# Fitting a helical minibinder to fungal Med31

How does a small protein grip a surface where oily and charged side chains lie side by side? The site considered here, on fungal Mediator of RNA polymerase II transcription subunit 31 (Med31), posed that problem. Its leucines and aromatic rings sat among acidic, basic and other polar groups, which are costly to bury without a partner.

Target sequence: MHTEGESVATPATQTGAGEDPSRERFELELEFVQSLANPFYLHYLAQQDYFDDPCFVAYLEYLAYWRKPEYAKFVVYPHCLHYLGLLQHAEFRQSMRLLDTARALHGTQYKHWRFWREGA

Starting binder: SAEDAYKLILRFLIKFADEFDSDEFEFLIDILIALFEAVKERAKESGIPPEFLREIRELARELLEKLKDRDPEASEEAEEELDEFFEES

Predicted structure:
Amino acid sequence: MHTEGESVATPATQTGAGEDPSRERFELELEFVQSLANPFYLHYLAQQDYFDDPCFVAYLEYLAYWRKPEYAKFVVYPHCLHYLGLLQHAEFRQSMRLLDTARALHGTQYKHWRFWREGA
Amino acid sequence: SAEDAYKLILRFLIKFADEFDSDEFEFLIDILIALFEAVKERAKESGIPPEFLREIRELARELLEKLKDRDPEASEEAEEELDEFFEES
């Protein structure tokens, strides 16, 4: 939850040169979601047992909203949205413990950004 | 190993095939292709283990049944390609 239970929009708040807290949160989440485009980072997360932490898994479930078209348009590294969707399954998270899975994702990643754009 | 990763991803794709959209399905297929190339590369000196080929042939048939439900024409094309591949291997 629990601290994020607000159901009403937070009033716009300026921080520095026009930033507000909602925008800052948006940009931080976007940065993290895009970090998931790195298959060796996913392998690292698996090796460090982050995928066994139910709080981390719940956070990944929360971030899945970035796959909706209105949020996906801000993503620069499109494979992160594919991986985010696949990471919702424990079986895919399990496969990331194998280095060969990360190598396969890495070797094909550039070739597949075109396919993601067509399906989004 | 590349064999282990291949089997895990293939089983994953079969188990959740009905839930994947076309982009996810195609992406996982391309991941499987990349993993199989890694299997073939490692097997240049020792050959692909016959037991591995038997296992993936059975799983590939299950996958074709799932694809048949999604896109029967694509399933027919894939079946022909798989038959040709396993005849040559």

All structures and outcomes here came from a prediction model, so real binding may differ. Each mutant was made from the best design so far, called the baseline, and compared with it.

## The central aromatics and their surroundings

The first mutant changed I to E at position 33, on the binder's second helix, where the isoleucine had no lasting contact with the target. Predicted binding was essentially unchanged, and the edit was not kept. The glutamate found no partner either, which probably explained why the added charge mattered so little.

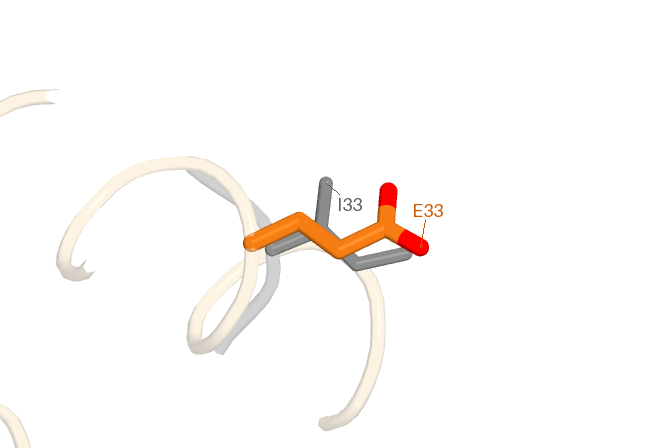
I to E at position 33, with the old side chain in gray and the new one in orange; target residues, blue in these close-ups, were too distant to draw. Here and below, any dashes link polar atoms that lie close in one sampled model; the description keeps to bonds found in a majority of the models.

Next came F to L at position 12, in the first helix. The phenylalanine had nestled against the target's L86, H89, E91 and F92. The result was a large predicted loss, and the model could no longer place the binder reliably. Leucine is hydrophobic too, but it is smaller and lacks a flat ring, so it probably could not fill the same space.

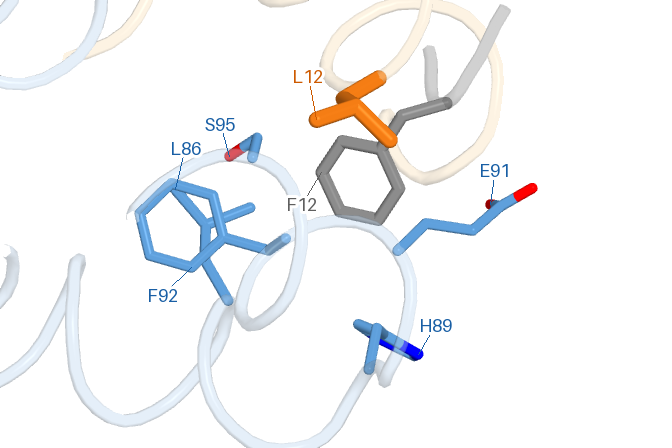
F to L at position 12, with target residues L86, H89, E91, F92 and S95.

Another mutant paired F to L at position 12 with L to V at position 35, whose leucine had rested on the target's D100 and A104 from the second helix. It underperformed badly in silico and had no dependable binding geometry. Removing the ring at position 12 had done that alone, so little could be learned about the valine.

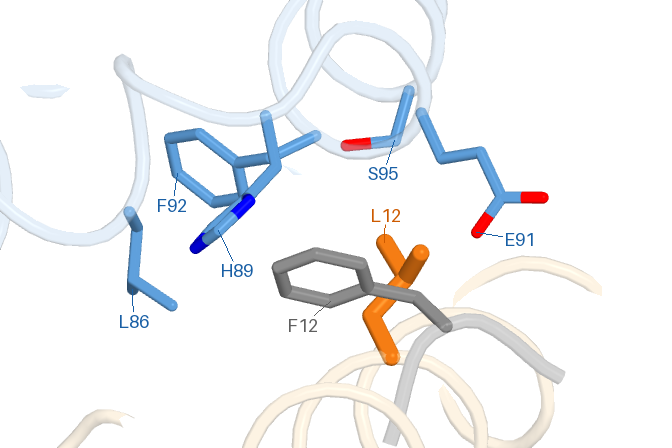
F to L at position 12 in the mutant also edited at position 35, with target residues L86, H89, E91, F92 and S95.

F to W at position 27 was then combined with L to W at position 35. The binder's F27 had lain against the target's H79, Y83, L86 and H112, and its L35 against D100 and A104. This design was predicted to bind far more weakly, with its placement uncertain. Tryptophan may have been too bulky for an already occupied space, though either edit could have been responsible.

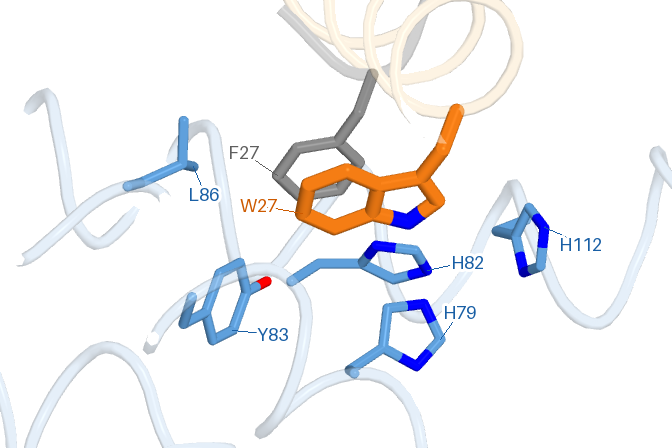
F to W at position 27, with target residues H79, H82, Y83, L86 and H112.

Near the start of the second helix, D to T at position 23 replaced an aspartate that only grazed the target's H82, F115, W116, G119 and A120. The mutant performed on a par with the baseline in silico and was set aside. The threonine did settle against the target's W116, but this peripheral contact apparently added little.

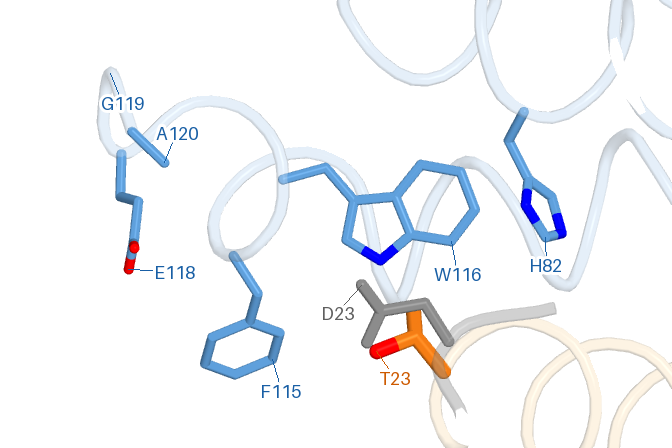
D to T at position 23, with target residues including H82, F115 and W116.

F to L at position 12 was also tried with L to R at position 28. Both original side chains had touched the target's L86. A steep predicted loss followed, and no trustworthy complex emerged. Arginine would bring a charge to a greasy spot, but the edit at position 12 was enough to account for the result.

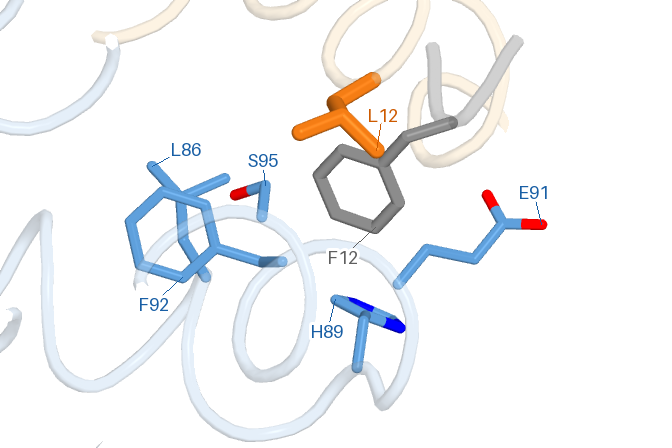
F to L at position 12 in the mutant also edited at position 28, with target residues L86, H89, E91, F92 and S95.

## Around the target's D100 and along the second helix

Farther along the second helix, A to F at position 38 replaced a small residue with no consistent target contact. The mutant was predicted to bind more tightly and became the baseline. Its ring reached the target's D100, R103 and A104, while the binder's A5 lost touch with D100. The phenylalanine probably covered surface that alanine could not reach, since a ring can lie against both an alanine methyl and the carbon chain of an arginine.

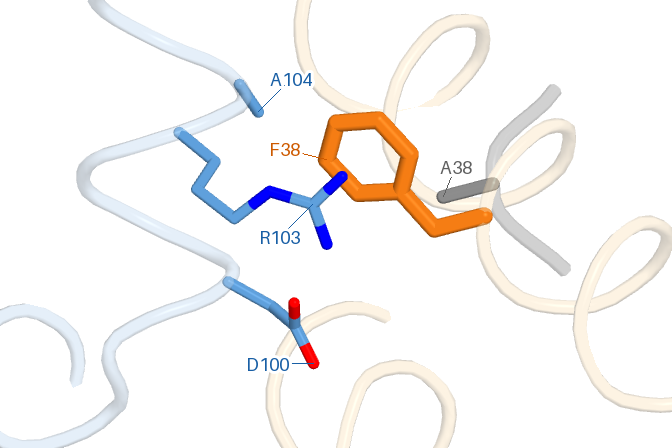
A to F at position 38, with target residues D100, R103 and A104.

That ring, lying across the target's D100, R103 and A104, was exchanged in turn by F to H at position 38. The mutant underperformed in silico, so phenylalanine stayed. Histidine only brushed D100 and R103, although the binder's A5 regained its contact with D100. Despite the nearby charges, this spot seemed to prefer a large nonpolar ring to a smaller polar one.

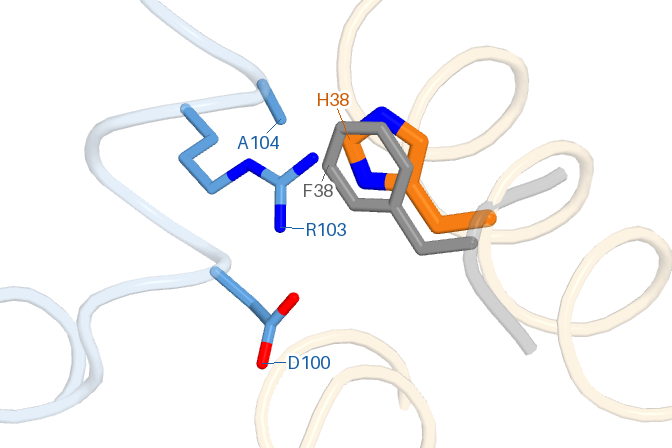
F to H at position 38, with target residues D100, R103 and A104.

S to R at position 1 came together with D to N at position 30. The binder's terminal serine had skimmed the target's L98 and D100, and its aspartate had hydrogen-bonded to H112. Together the edits brought a predicted loss. The arginine hardly reached D100, while the asparagine touched the target's T108 and W113 and hydrogen-bonded to the W113 backbone. Giving up the H112 bond may have been a poor trade, but neither edit was tested alone.

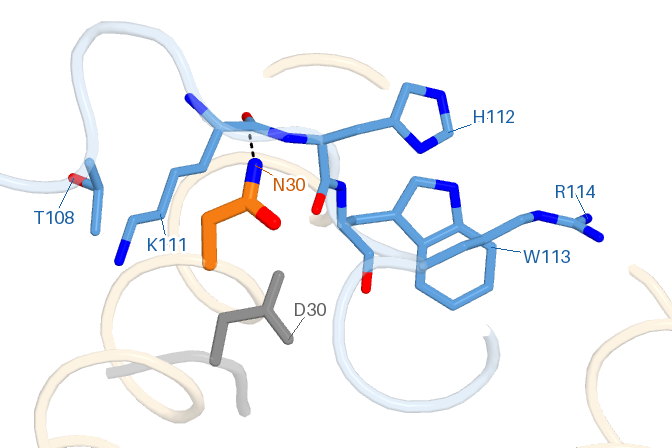
D to N at position 30, with target residues T108, K111, H112, W113 and R114.

The next mutant carried A to T at position 2 and L to E at position 35. The binder's A2 had sat against the target's D100, with a backbone hydrogen bond to it, and L35 had touched D100 and A104. Predicted binding was much weaker, and the binder's position was unresolved. A glutamate beside the acidic D100 could have been repelled, although the threonine may have contributed too.

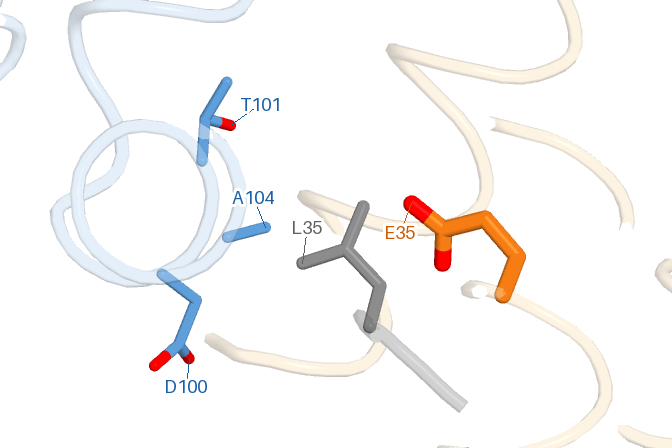
L to E at position 35, with the mutant overlaid on the earlier design's pose beside target residues D100, T101 and A104.

## The hydrophobic faces and their rim

Both binding helices were edited by I to L at position 9 and I to W at position 31. The binder's I9 had leaned on the target's F92 and S95, and its I31 on A104, L105 and T108. In silico, the mutant fell far short of the baseline and yielded no reliable pose. Crowding by tryptophan was a plausible cause, but the change of shape at position 9 could not be excluded.

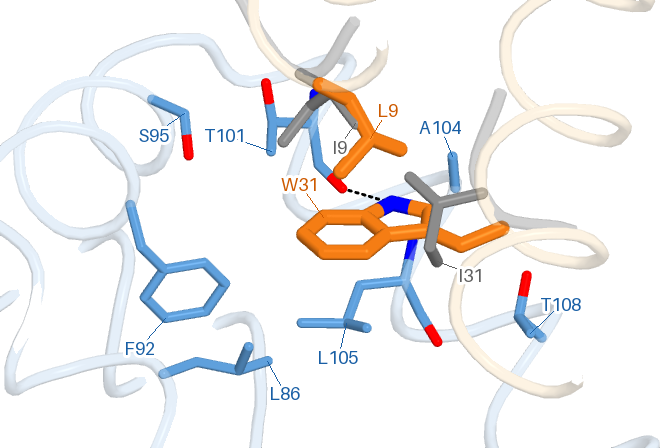
I to W at position 31 and I to L at position 9, with target residues including F92, S95, A104, L105 and T108.

Within the first helix, A to I at position 2 accompanied F to W at position 16. The alanine had met the target's D100, and the phenylalanine its H89 and E91. This pair was predicted to bind more weakly. The isoleucine preserved the D100 contacts, and the tryptophan touched H89 and hydrogen-bonded to E91. Elsewhere, the binder's I9, F27 and I31 lost contact with the target's S95, T108 and A104, respectively. One or both larger side chains may have nudged the binder out of its fit.

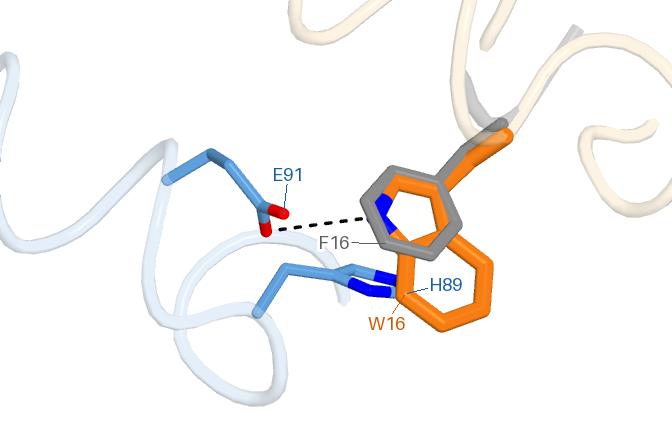
F to W at position 16, with target residues H89 and E91.

In the loop between those helices, F to M at position 20 removed a ring that had touched the target's L86. The mutant underperformed in silico. Methionine made no sustained target contact, suggesting that a flexible chain covered this leucine less well than a rigid ring.

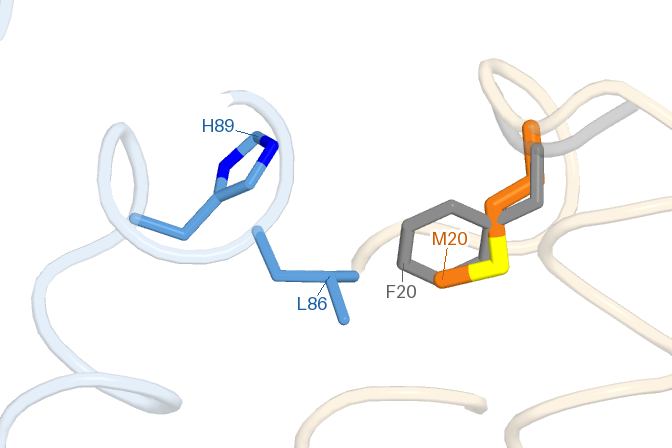
F to M at position 20, with target residues L86 and H89.

D to G at position 18 was paired with L to I at position 35. The aspartate, in the binder's first helix, had no regular target partner, whereas the leucine met D100 and A104. The predicted loss was large, and the model was unsure where the binder sat. Glycine can destabilize a helix, and isoleucine branches closer to the backbone than leucine, so either edit might have disturbed the fit.

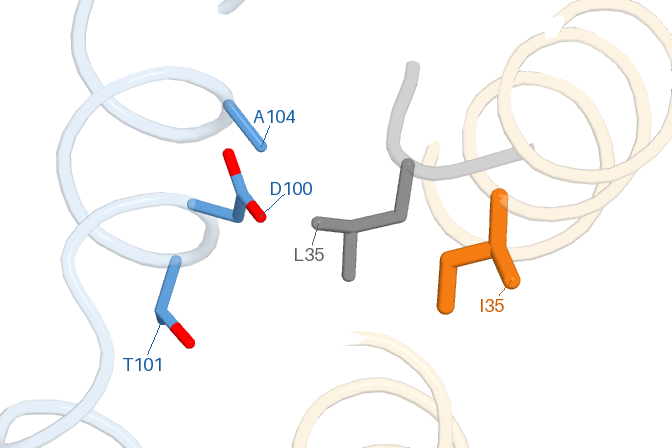
L to I at position 35, with the mutant overlaid on the earlier design's pose beside target residues D100, T101 and A104.

A to R at position 2 was tested alongside F to L at position 12, altering the binder's contacts with the target's D100 and with the patch around F92. The design was predicted to bind far more weakly and again lacked a credible pose. Arginine might in principle pair with D100, but it did not make up for the missing ring.

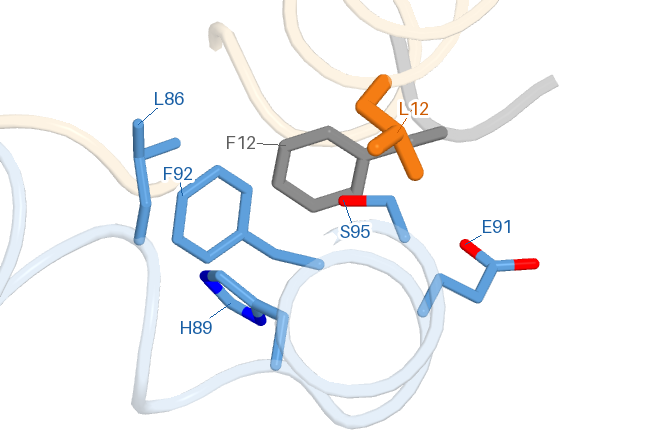
F to L at position 12 in the mutant also edited at position 2, with target residues L86, H89, E91, F92 and S95.

Another pairing joined F to Y at position 16 with R to Q at position 70. The phenylalanine had touched the target's H89 and E91, while the arginine, on the binder's third helix, had no persistent target contact. The mutant outperformed the baseline in silico, and both edits were kept. Tyrosine retained the ring contacts and added a hydrogen bond to E91, while the glutamine made no steady contact. Tyrosine may have supplied that bond without tryptophan's bulk, though its effect was not separated from the glutamine's.

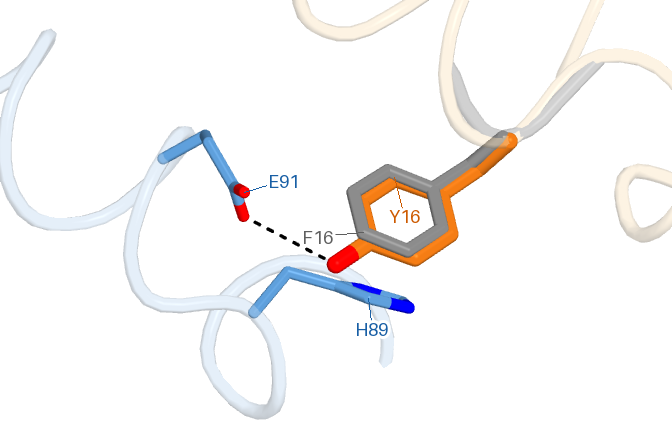
F to Y at position 16, with target residues H89 and E91.

## The whole interface

That mutant was the best design overall, with a confidently modelled interface and tighter predicted binding than the start. It carried A to F at position 38, F to Y at position 16 and R to Q at position 70.

Final binder: SAEDAYKLILRFLIKYADEFDSDEFEFLIDILIALFEFVKERAKESGIPPEFLREIRELARELLEKLKDQDPEASEEAEEELDEFFEES

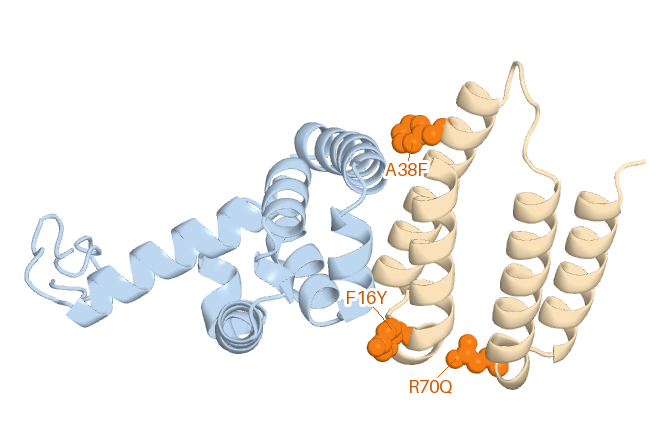
The final complex, with the target in pale blue, the binder in pale orange and the side chains that differ from the start as orange spheres.

The predictions favored aromatic rings at several binder positions: phenylalanine at 12 against the target's L86, H89, E91 and F92, at 20 beside L86, and at 38 over R103 and A104. Tyrosine at 16 appeared to suit the target's H89 and E91. The binder's L8, I9, F27, L28, I31 and L35 supplied further hydrophobic contact, though none was edited alone. Around them, the binder's K15, E24 and R42 formed salt bridges with the target's E91, R67 and D100, respectively, while its D30 hydrogen-bonded to H112 and its A2 backbone to D100.

Above all, the predictions argued against leucine at binder position 12, and also against methionine at 20 and histidine at 38. With less certainty, since the edits came in pairs, they discouraged tryptophan within the existing interface and replacement of the binder's L35. What they favored was a close-fitting hydrophobic face, extended with a ring where there was room and edged with polar groups matched to the target's own.